# Nanobody variants against a DUF1798 family protein

The target was a DUF1798 family protein from Bacillales.

Target sequence: MSEEILYLTEKLLEYNRLFLKYYQEGREKGITHDFEDVIKPFANEVSVINDQWKKVMNEWLSRSNHKYLHLKQIDTTSEHIEQLSIQAFFSKTSKSRFLNSQRTVEYFLLEVVKEIKQ

Starting nanobody (numbered sequentially, like the target): DVQLVESGGGLVQPGGSLRLSCAASGRIFRFLPLGWFRQAPGKEREFIGAIGPLDGGPYYALSEKGRFTISRDNSKNTLYLQMNSLRPEDTAVYYCAATRFGPVILSNIDYWGQGTLVTVSS

Predicted starting complex, target first:
Amino acid sequence: MSEEILYLTEKLLEYNRLFLKYYQEGREKGITHDFEDVIKPFANEVSVINDQWKKVMNEWLSRSNHKYLHLKQIDTTSEHIEQLSIQAFFSKTSKSRFLNSQRTVEYFLLEVVKEIKQ
Amino acid sequence: DVQLVESGGGLVQPGGSLRLSCAASGRIFRFLPLGWFRQAPGKEREFIGAIGPLDGGPYYALSEKGRFTISRDNSKNTLYLQMNSLRPEDTAVYYCAATRFGPVILSNIDYWGQGTLVTVSS
Repeated sequence: MSEEILYLTEKLLEYNRLFLKYYQEGREKGITHDFEDVIKPFANEVSVINDQWKKVMNEWLSRSNHKYLHLKQIDTTSEHIEQLSIQAFFSKTSKSRFLNSQRTVEYFLLEVVKEIKQ
Repeated sequence: DVQLVESGGGLVQPGGSLRLSCAASGRIFRFLPLGWFRQAPGKEREFIGAIGPLDGGPYYALSEKGRFTISRDNSKNTLYLQMNSLRPEDTAVYYCAATRFGPVILSNIDYWGQGTLVTVSS
């Protein structure tokens, strides 16, 4: 349980940093990606990992008390990740909304890592 | 570290079928995006299709005409390519591939198998 949660949480941190990279590439360099070859498969990949993370986090939190982690935060973070995995490729997304959401995900996932490692 | 080993290649007559397997090492196999590529003599390595991590579904190159099916068995750490209605132009070395994260495209592959030769000939 803890090994899987740590692995999935760290994998989502990597994805979250890729969201920022792709967003910046689109806004700053005009780089675009093919929808069928890149965007759709990437978003689907993130979605599958995100769903498994949500599942194992819900199970973990239901078995134990954690001072800084609540079930609503899992749902909210999962929703942000799903949205970011698409928004990262569309430079029309508001910069402040994107960055605030991406930062919120980053902070929460780092908190989960801390709780796993104590 | 992930190691990928293909098997199941060989000689098959036109119109025949063949199932390739890719055995993988490591506990993280089920979390990796995986794919199949091939390289015909004198040509560039070509994407066939890929499959998402966990229970993610397969997707295929736009040029693929529905003769190939990709699946994975996470309990056996194995990726499969079922090839039907084989033609001489399917003759190639077939490679399985994995990425740590991100799309299964040639420039983003982190792990390659050594390849297995498929020859389609009378």

Every structure and binding outcome here was computed, and none was measured.

1. The first mutant changed Phe31 to Ile in CDR1 of the starting nanobody, the initial parent. Phe31 had rested against the target's Glu4, Tyr7 and Leu8. With this swap applied, predicted binding fell sharply. The mutant had no reliable bound arrangement, so its contacts could not be read. Isoleucine kept the position hydrophobic, which suggested that the site also needed the reach or flat face of a ring.

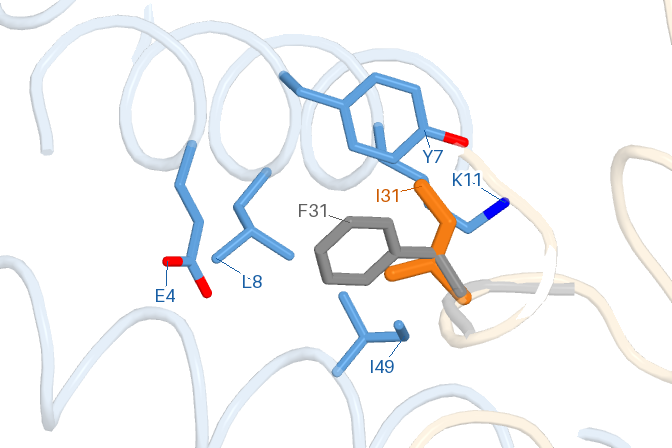
Phe31 to Ile, overlaid on the parent's pose near target Glu4, Tyr7 and Leu8, with the old side chain gray, the new one orange and target residues blue. Here and below, any dashes link polar atoms that lie close in one sampled model; the text counts only contacts that most of the models share.

2. Arg30 to Tyr replaced a CDR1 residue that formed a salt bridge with the target's Glu4. The computed effect on binding was strongly detrimental, and the parent stayed. No trustworthy complex emerged. Tyrosine carries no positive charge to pair with a glutamate, so the missing salt bridge was the likeliest cause.

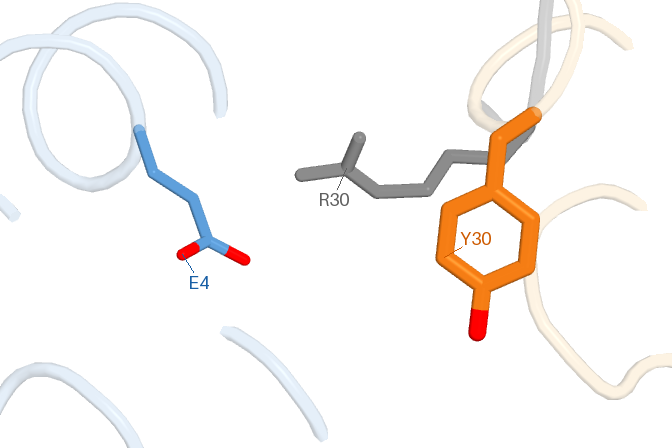
Arg30 to Tyr, shown with target Glu4.

3. In CDR2, Gly56 to His added a side chain where the binder only grazed the target's Val48. The mutant was expected to bind far less tightly than the parent and was dropped. Its position on the target was uncertain. So faint a contact did not explain the loss, though histidine may have lacked room or disturbed a turn that relied on glycine.

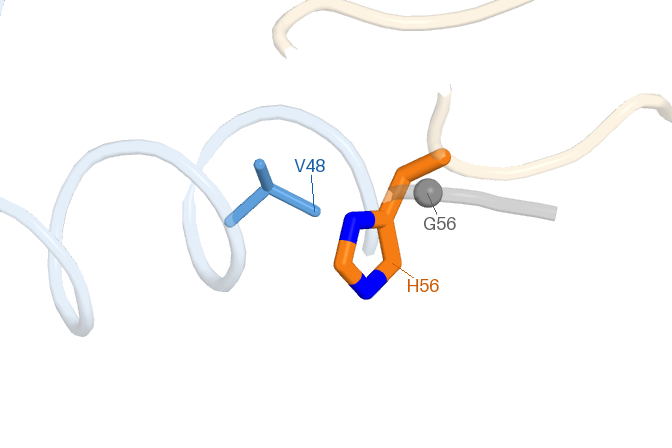
Gly56 to His, beside target Val48.

4. Phe31 to Tyr put a hydroxyl on the CDR1 ring that lay against the target's Glu4, Tyr7 and Leu8. By the model's reckoning this was a far stronger binder, and it became the parent. Tyr31 kept those contacts, hydrogen-bonded to Glu4 and reached the target's Ile49, while the binder's Pro103 settled against target Phe42. The hydroxyl probably supplied a polar anchor without sacrificing the fit of the ring.

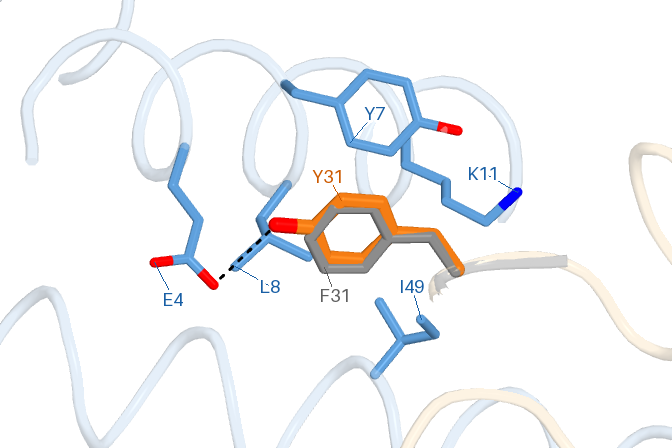
Phe31 to Tyr, among target Glu4, Tyr7, Leu8, Lys11 and Ile49.

5. Tyr59 to Ile altered the CDR2 residue that leaned on the target's Pro41. Predicted binding deteriorated greatly against the parent, and the swap was discarded. The mutant could not be placed with confidence. Aromatic rings often stack well on proline, and a shorter, branched side chain probably could not offer the same surface.

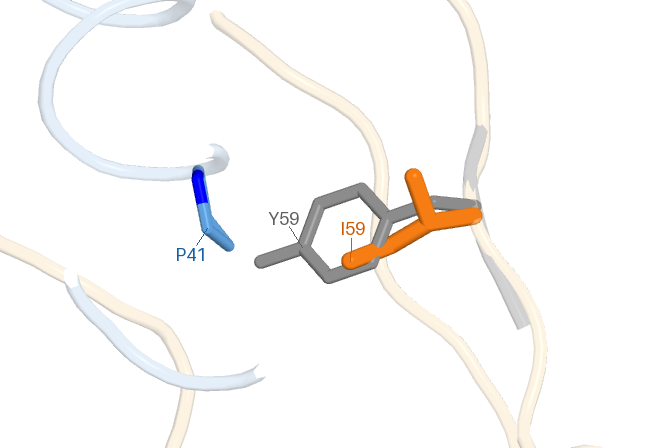
Tyr59 to Ile, overlaid on the parent's pose beside target Pro41.

6. In CDR3, Phe101 to Val shrank a residue that touched the target's Lys11, Glu14, Tyr15 and Leu18. Applied to this parent, the swap was predicted to be beneficial, and it was carried forward. Val101 met the same residues. The binder's Arg100 also gained a salt bridge to target Glu14, and its Tyr31 a backbone hydrogen bond with target Lys11. The smaller side chain may have let neighbouring polar groups settle closer to the helix.

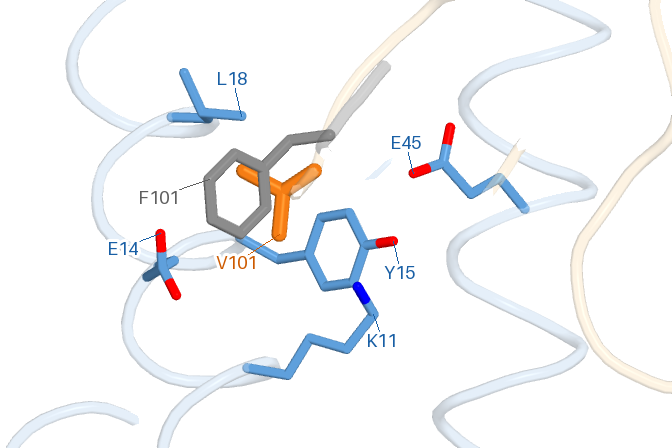
Phe101 to Val, with target Lys11, Glu14, Tyr15 and Leu18.

7. Tyr31 to Lys removed the binder ring that hydrogen-bonded to the target's Glu4 and lay against Tyr7, Leu8 and Ile49. Once the swap was made, modelled binding dropped steeply, so Tyr31 stayed. No convincing binding mode was found. Lysine might in principle have paired with Glu4, but a flexible, charged chain was probably a poor substitute for a ring on this partly hydrophobic surface.

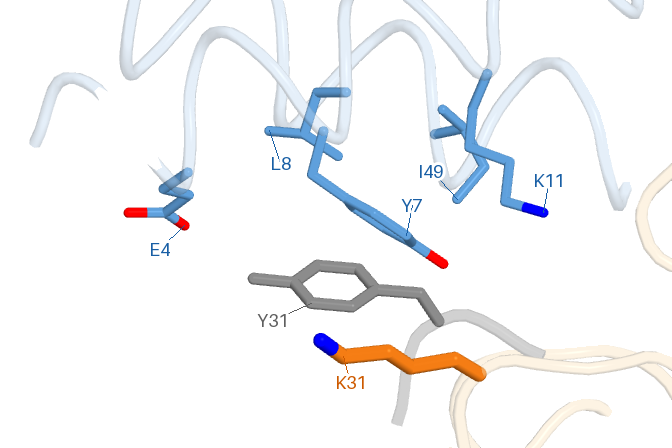
Tyr31 to Lys, near target Glu4, Tyr7, Leu8, Lys11 and Ile49.

8. Ile28 to Tyr enlarged a CDR1 residue that sat against the target's Tyr7. The predicted effect on binding was favorable, and this mutant became the parent. Tyr28 touched target Glu4 as well as Tyr7, and the binder's Tyr31 now reached target Gln52. The broader side chain seemed to cover more of the helix and may have adjusted the seating of the whole loop.

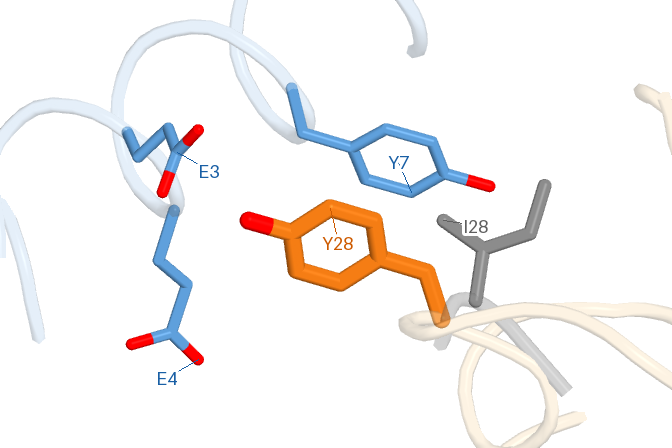
Ile28 to Tyr, alongside target Glu3, Glu4 and Tyr7.

9. Arg27 to Lys changed the CDR1 residue that made a salt bridge with the target's Glu3. The mutant was expected to bind about as well as the parent, which was retained. Lys27 formed the same bridge. This contact appeared to be satisfied by either positive side chain, without needing the particular geometry of arginine.

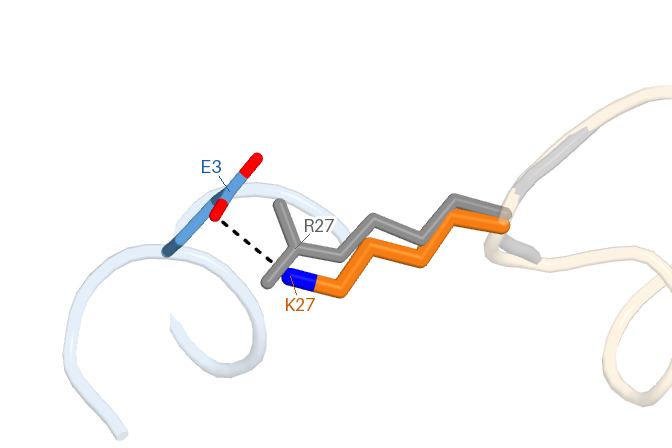
Arg27 to Lys, shown with target Glu3.

10. Gly102 to Asp placed an acidic side chain on a CDR3 residue that made a backbone hydrogen bond to the target's Glu45. The model judged it a far weaker binder than the parent, and it was set aside. It yielded no dependable complex. Repulsion from Glu45 was possible, but so was a simpler cause: where a backbone approaches the target this closely, a side chain may not fit.

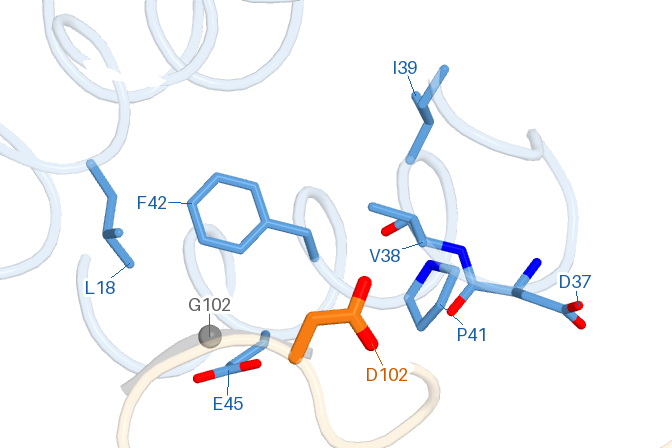
Gly102 to Asp, overlaid on the parent's pose near target Val38, Pro41, Phe42 and Glu45.

11. Leu54 to Thr put a smaller, more polar residue where CDR2 touched the target's Val48 and Gln52. Computed binding declined relative to the parent, so leucine stayed. Thr54 lay against target Asn44 and Val48 instead. Packing was also lost between the binder's Tyr31, Pro53 and Pro103 and the target's Glu4, Ile49 and Phe42, respectively. Such scattered losses suggested that leucine's bulk helped set the position of the whole nanobody.

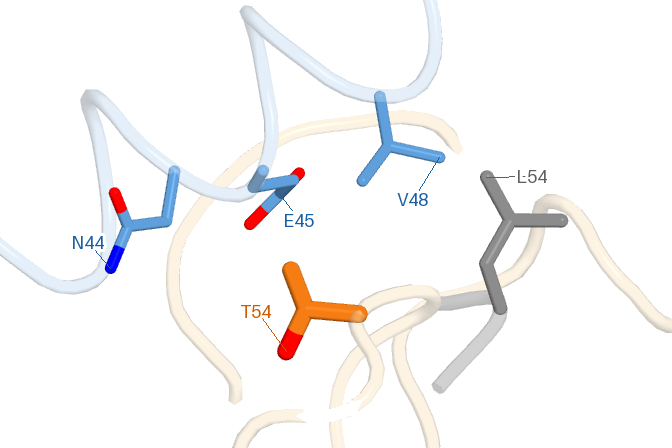
Leu54 to Thr, with the parent overlaid on the mutant's pose near target Asn44, Glu45 and Val48.

12. Pro33 to Tyr introduced a large ring where CDR1 rested on the target's Glu45. In this binder the swap was predicted to be highly detrimental, and it was not kept. Tyr33 still touched Glu45, but the binder's Gly102 lost its backbone hydrogen bond to that residue, and Tyr31 lost its packing against target Lys11. The added bulk probably crowded the spot where CDR1 and CDR3 converged on the target.

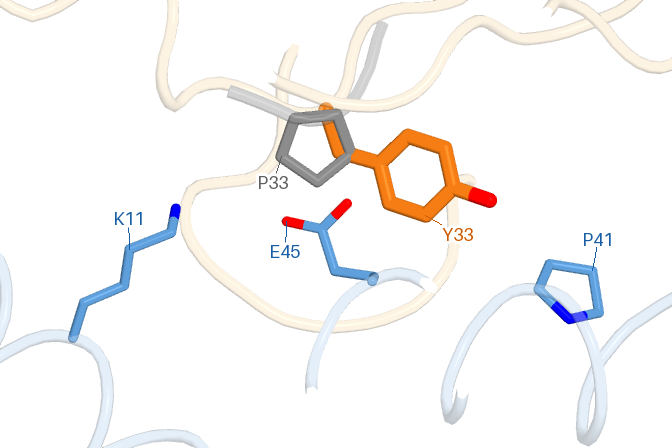
Pro33 to Tyr, with target Lys11, Pro41 and Glu45.

13. Pro53 to Ala trimmed a CDR2 residue that pressed against the target's Glu45 and Ile49. With alanine in place, predicted binding went down, and the parent was unchanged. Ala53 only brushed target Val48 and Ile49. The proline ring had probably supplied useful packing surface, and it may also have stiffened the loop.

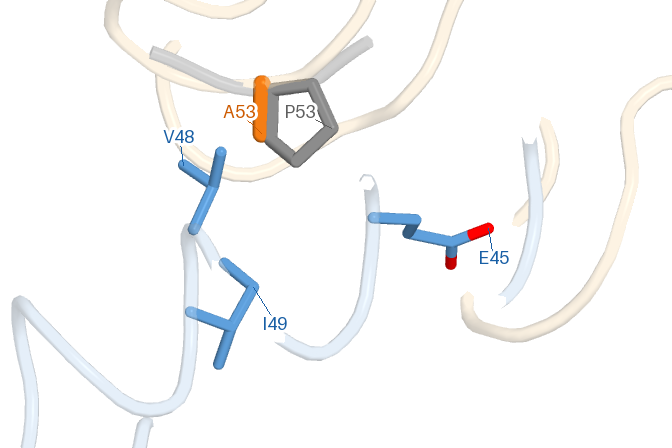
Pro53 to Ala, near target Glu45, Val48 and Ile49.

14. Gly102 to Trp put the largest side chain at the CDR3 position that shared a backbone hydrogen bond with the target's Glu45. The modelled effect was severely detrimental, and glycine stayed. The bound arrangement was left unresolved. Because tryptophan is uncharged, crowding or an altered backbone shape accounted for both this mutant and the aspartate one better than repulsion alone did.

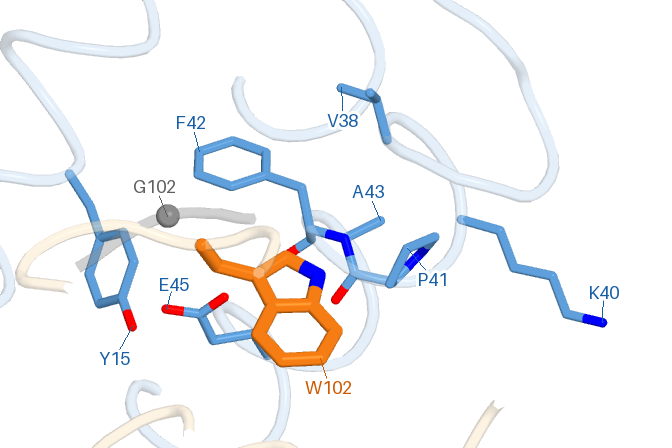
Gly102 to Trp, overlaid on the parent's pose among target Tyr15, Val38, Pro41, Phe42 and Glu45.

15. Tyr28 to Leu returned an aliphatic side chain to the CDR1 position that covered the target's Glu4 and Tyr7. The mutant was expected to bind less tightly than the parent and was dropped. Leu28 touched only Tyr7, and the binder's Tyr31 no longer reached target Gln52. This mirrored the earlier contacts with isoleucine, supporting the idea that tyrosine's extra reach mattered more than hydrophobicity alone.

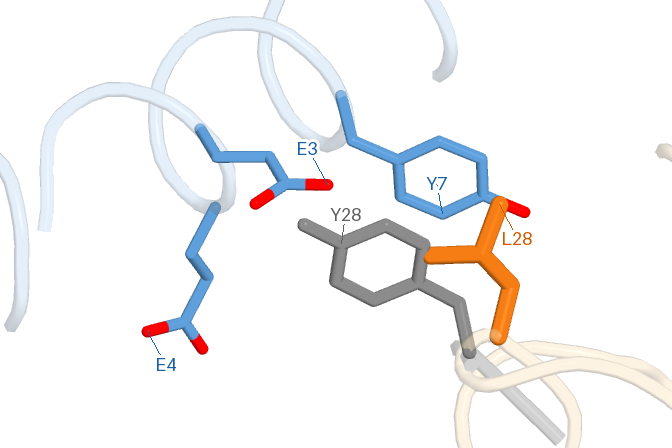
Tyr28 to Leu, alongside target Glu3, Glu4 and Tyr7.

16. Tyr31 to Asp replaced a binder residue that by now hydrogen-bonded with the target's Glu4 and Lys11 and also touched Tyr7, Leu8, Ile49 and Gln52. By the model's reckoning the mutant was a much weaker binder, and the parent stood. No credible pose was obtained. Aspartate was probably too short to span this patch, and it would have brought a negative charge close to Glu4.

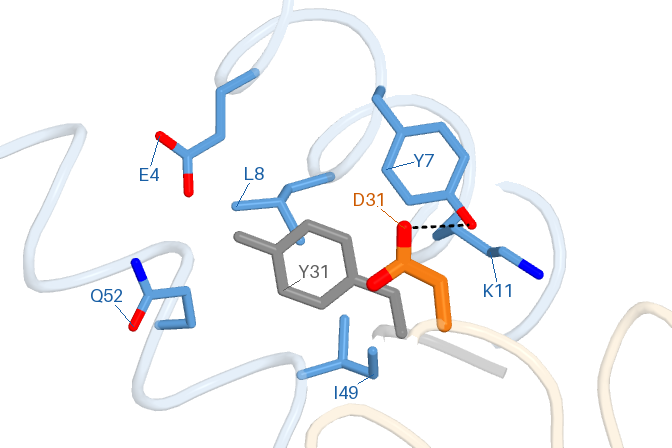
Tyr31 to Asp, among target Glu4, Tyr7, Leu8, Lys11, Ile49 and Gln52.

17. Gly102 to Asn set a small, neutral, polar side chain at CDR3's backbone contact with the target's Glu45. Predicted binding deteriorated sharply against the parent, and the swap was rejected. The complex could not be modelled reliably. With acidic, bulky and neutral replacements all faring alike, the position appeared to need glycine's small size or its backbone freedom.

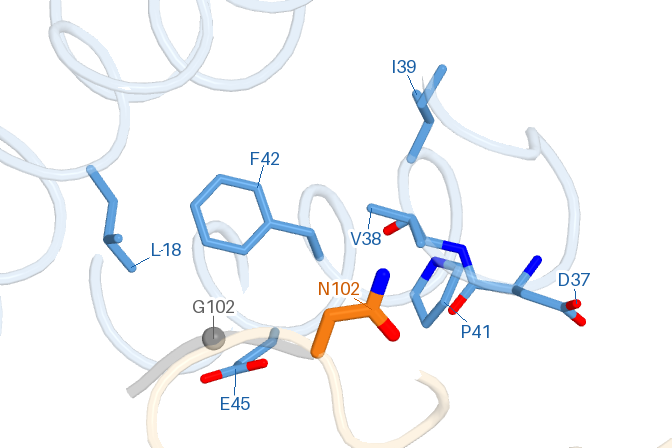
Gly102 to Asn, overlaid on the parent's pose near target Val38, Pro41, Phe42 and Glu45.

18. Tyr31 to Ile took both ring and hydroxyl from the binder residue that stretched from the target's Glu4, Tyr7, Leu8 and Lys11 across to Ile49 and Gln52. Applied to this parent, it was predicted to be very harmful to binding, and it was not adopted. The mutant's placement was again unreliable. Having Tyr28 and Val101 in the binder did not rescue isoleucine, which reinforced the case for an aromatic ring here.

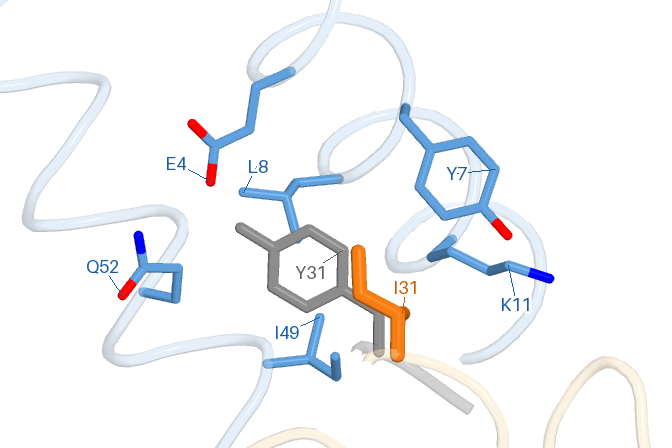
Tyr31 to Ile, with target Glu4, Tyr7, Leu8, Lys11, Ile49 and Gln52.

19. Pro33 to Asn put a compact amide where CDR1 lay against the target's Glu45. With this swap applied, predicted binding stayed about flat, and the parent was kept. Asn33 preserved the packing and added a hydrogen bond to Glu45, but the binder's Tyr31 and Val101 both lost packing against target Lys11. The gain and losses may have cancelled. Set beside the tyrosine mutant, this suggested that modest size mattered more here than proline itself.

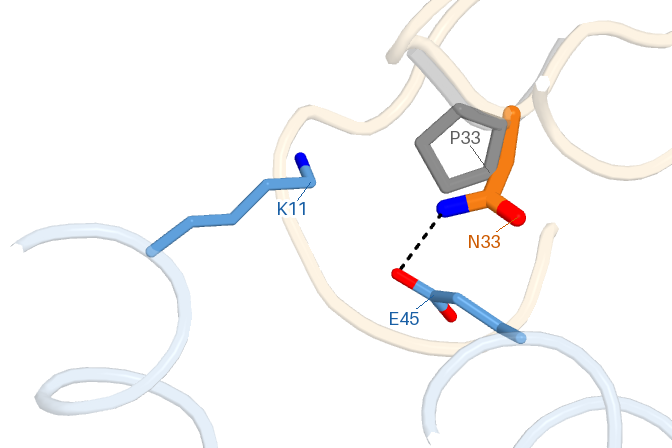
Pro33 to Asn, near target Lys11 and Glu45.

The best design overall was mutant 8, which combined Phe31 to Tyr, Phe101 to Val and Ile28 to Tyr. It ranked far above the starting nanobody in predicted binding, and its interface was modelled with confidence.

Final sequence: DVQLVESGGGLVQPGGSLRLSCAASGRYFRYLPLGWFRQAPGKEREFIGAIGPLDGGPYYALSEKGRFTISRDNSKNTLYLQMNSLRPEDTAVYYCAATRVGPVILSNIDYWGQGTLVTVSS

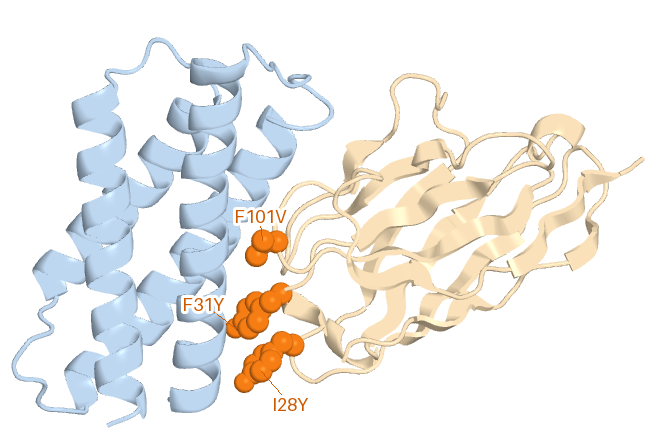
The whole final complex, with the target pale blue, the binder pale orange and the changed side chains Tyr28, Tyr31 and Val101 as orange spheres.

The predictions favored a binder that bridged two mostly helical stretches of the target, Glu3 to Leu18 and Val38 to Gln52. Binder position 31 was central and did best with tyrosine, whose ring reached both stretches while it hydrogen-bonded to target Glu4. Phenylalanine, isoleucine, lysine and aspartate all ranked far lower. Nearby, the predictions preferred tyrosine to an aliphatic residue at 28, over target Tyr7. Positive side chains faced the target's Glu3 and Glu4: arginine or lysine at 27, and arginine at 30.

In CDR2, the predictions favored keeping Pro53 and Leu54 against the target's patch around Val48 and Ile49, glycine at 56, and Tyr59 on target Pro41. In CDR3 they preferred a compact valine to phenylalanine at 101, with Arg100 paired to target Glu14 and Pro103 resting on target Val38 and Phe42, although Arg100 and Pro103 were never varied. Around the target's Glu45 they favored leaving room, with glycine at binder position 102 and a small residue, proline or asparagine, at 33. The changes they argued against most were removing the ring at 31 or 59, giving up the arginine at 30, adding bulk at 33, and putting a side chain on Gly56 or Gly102.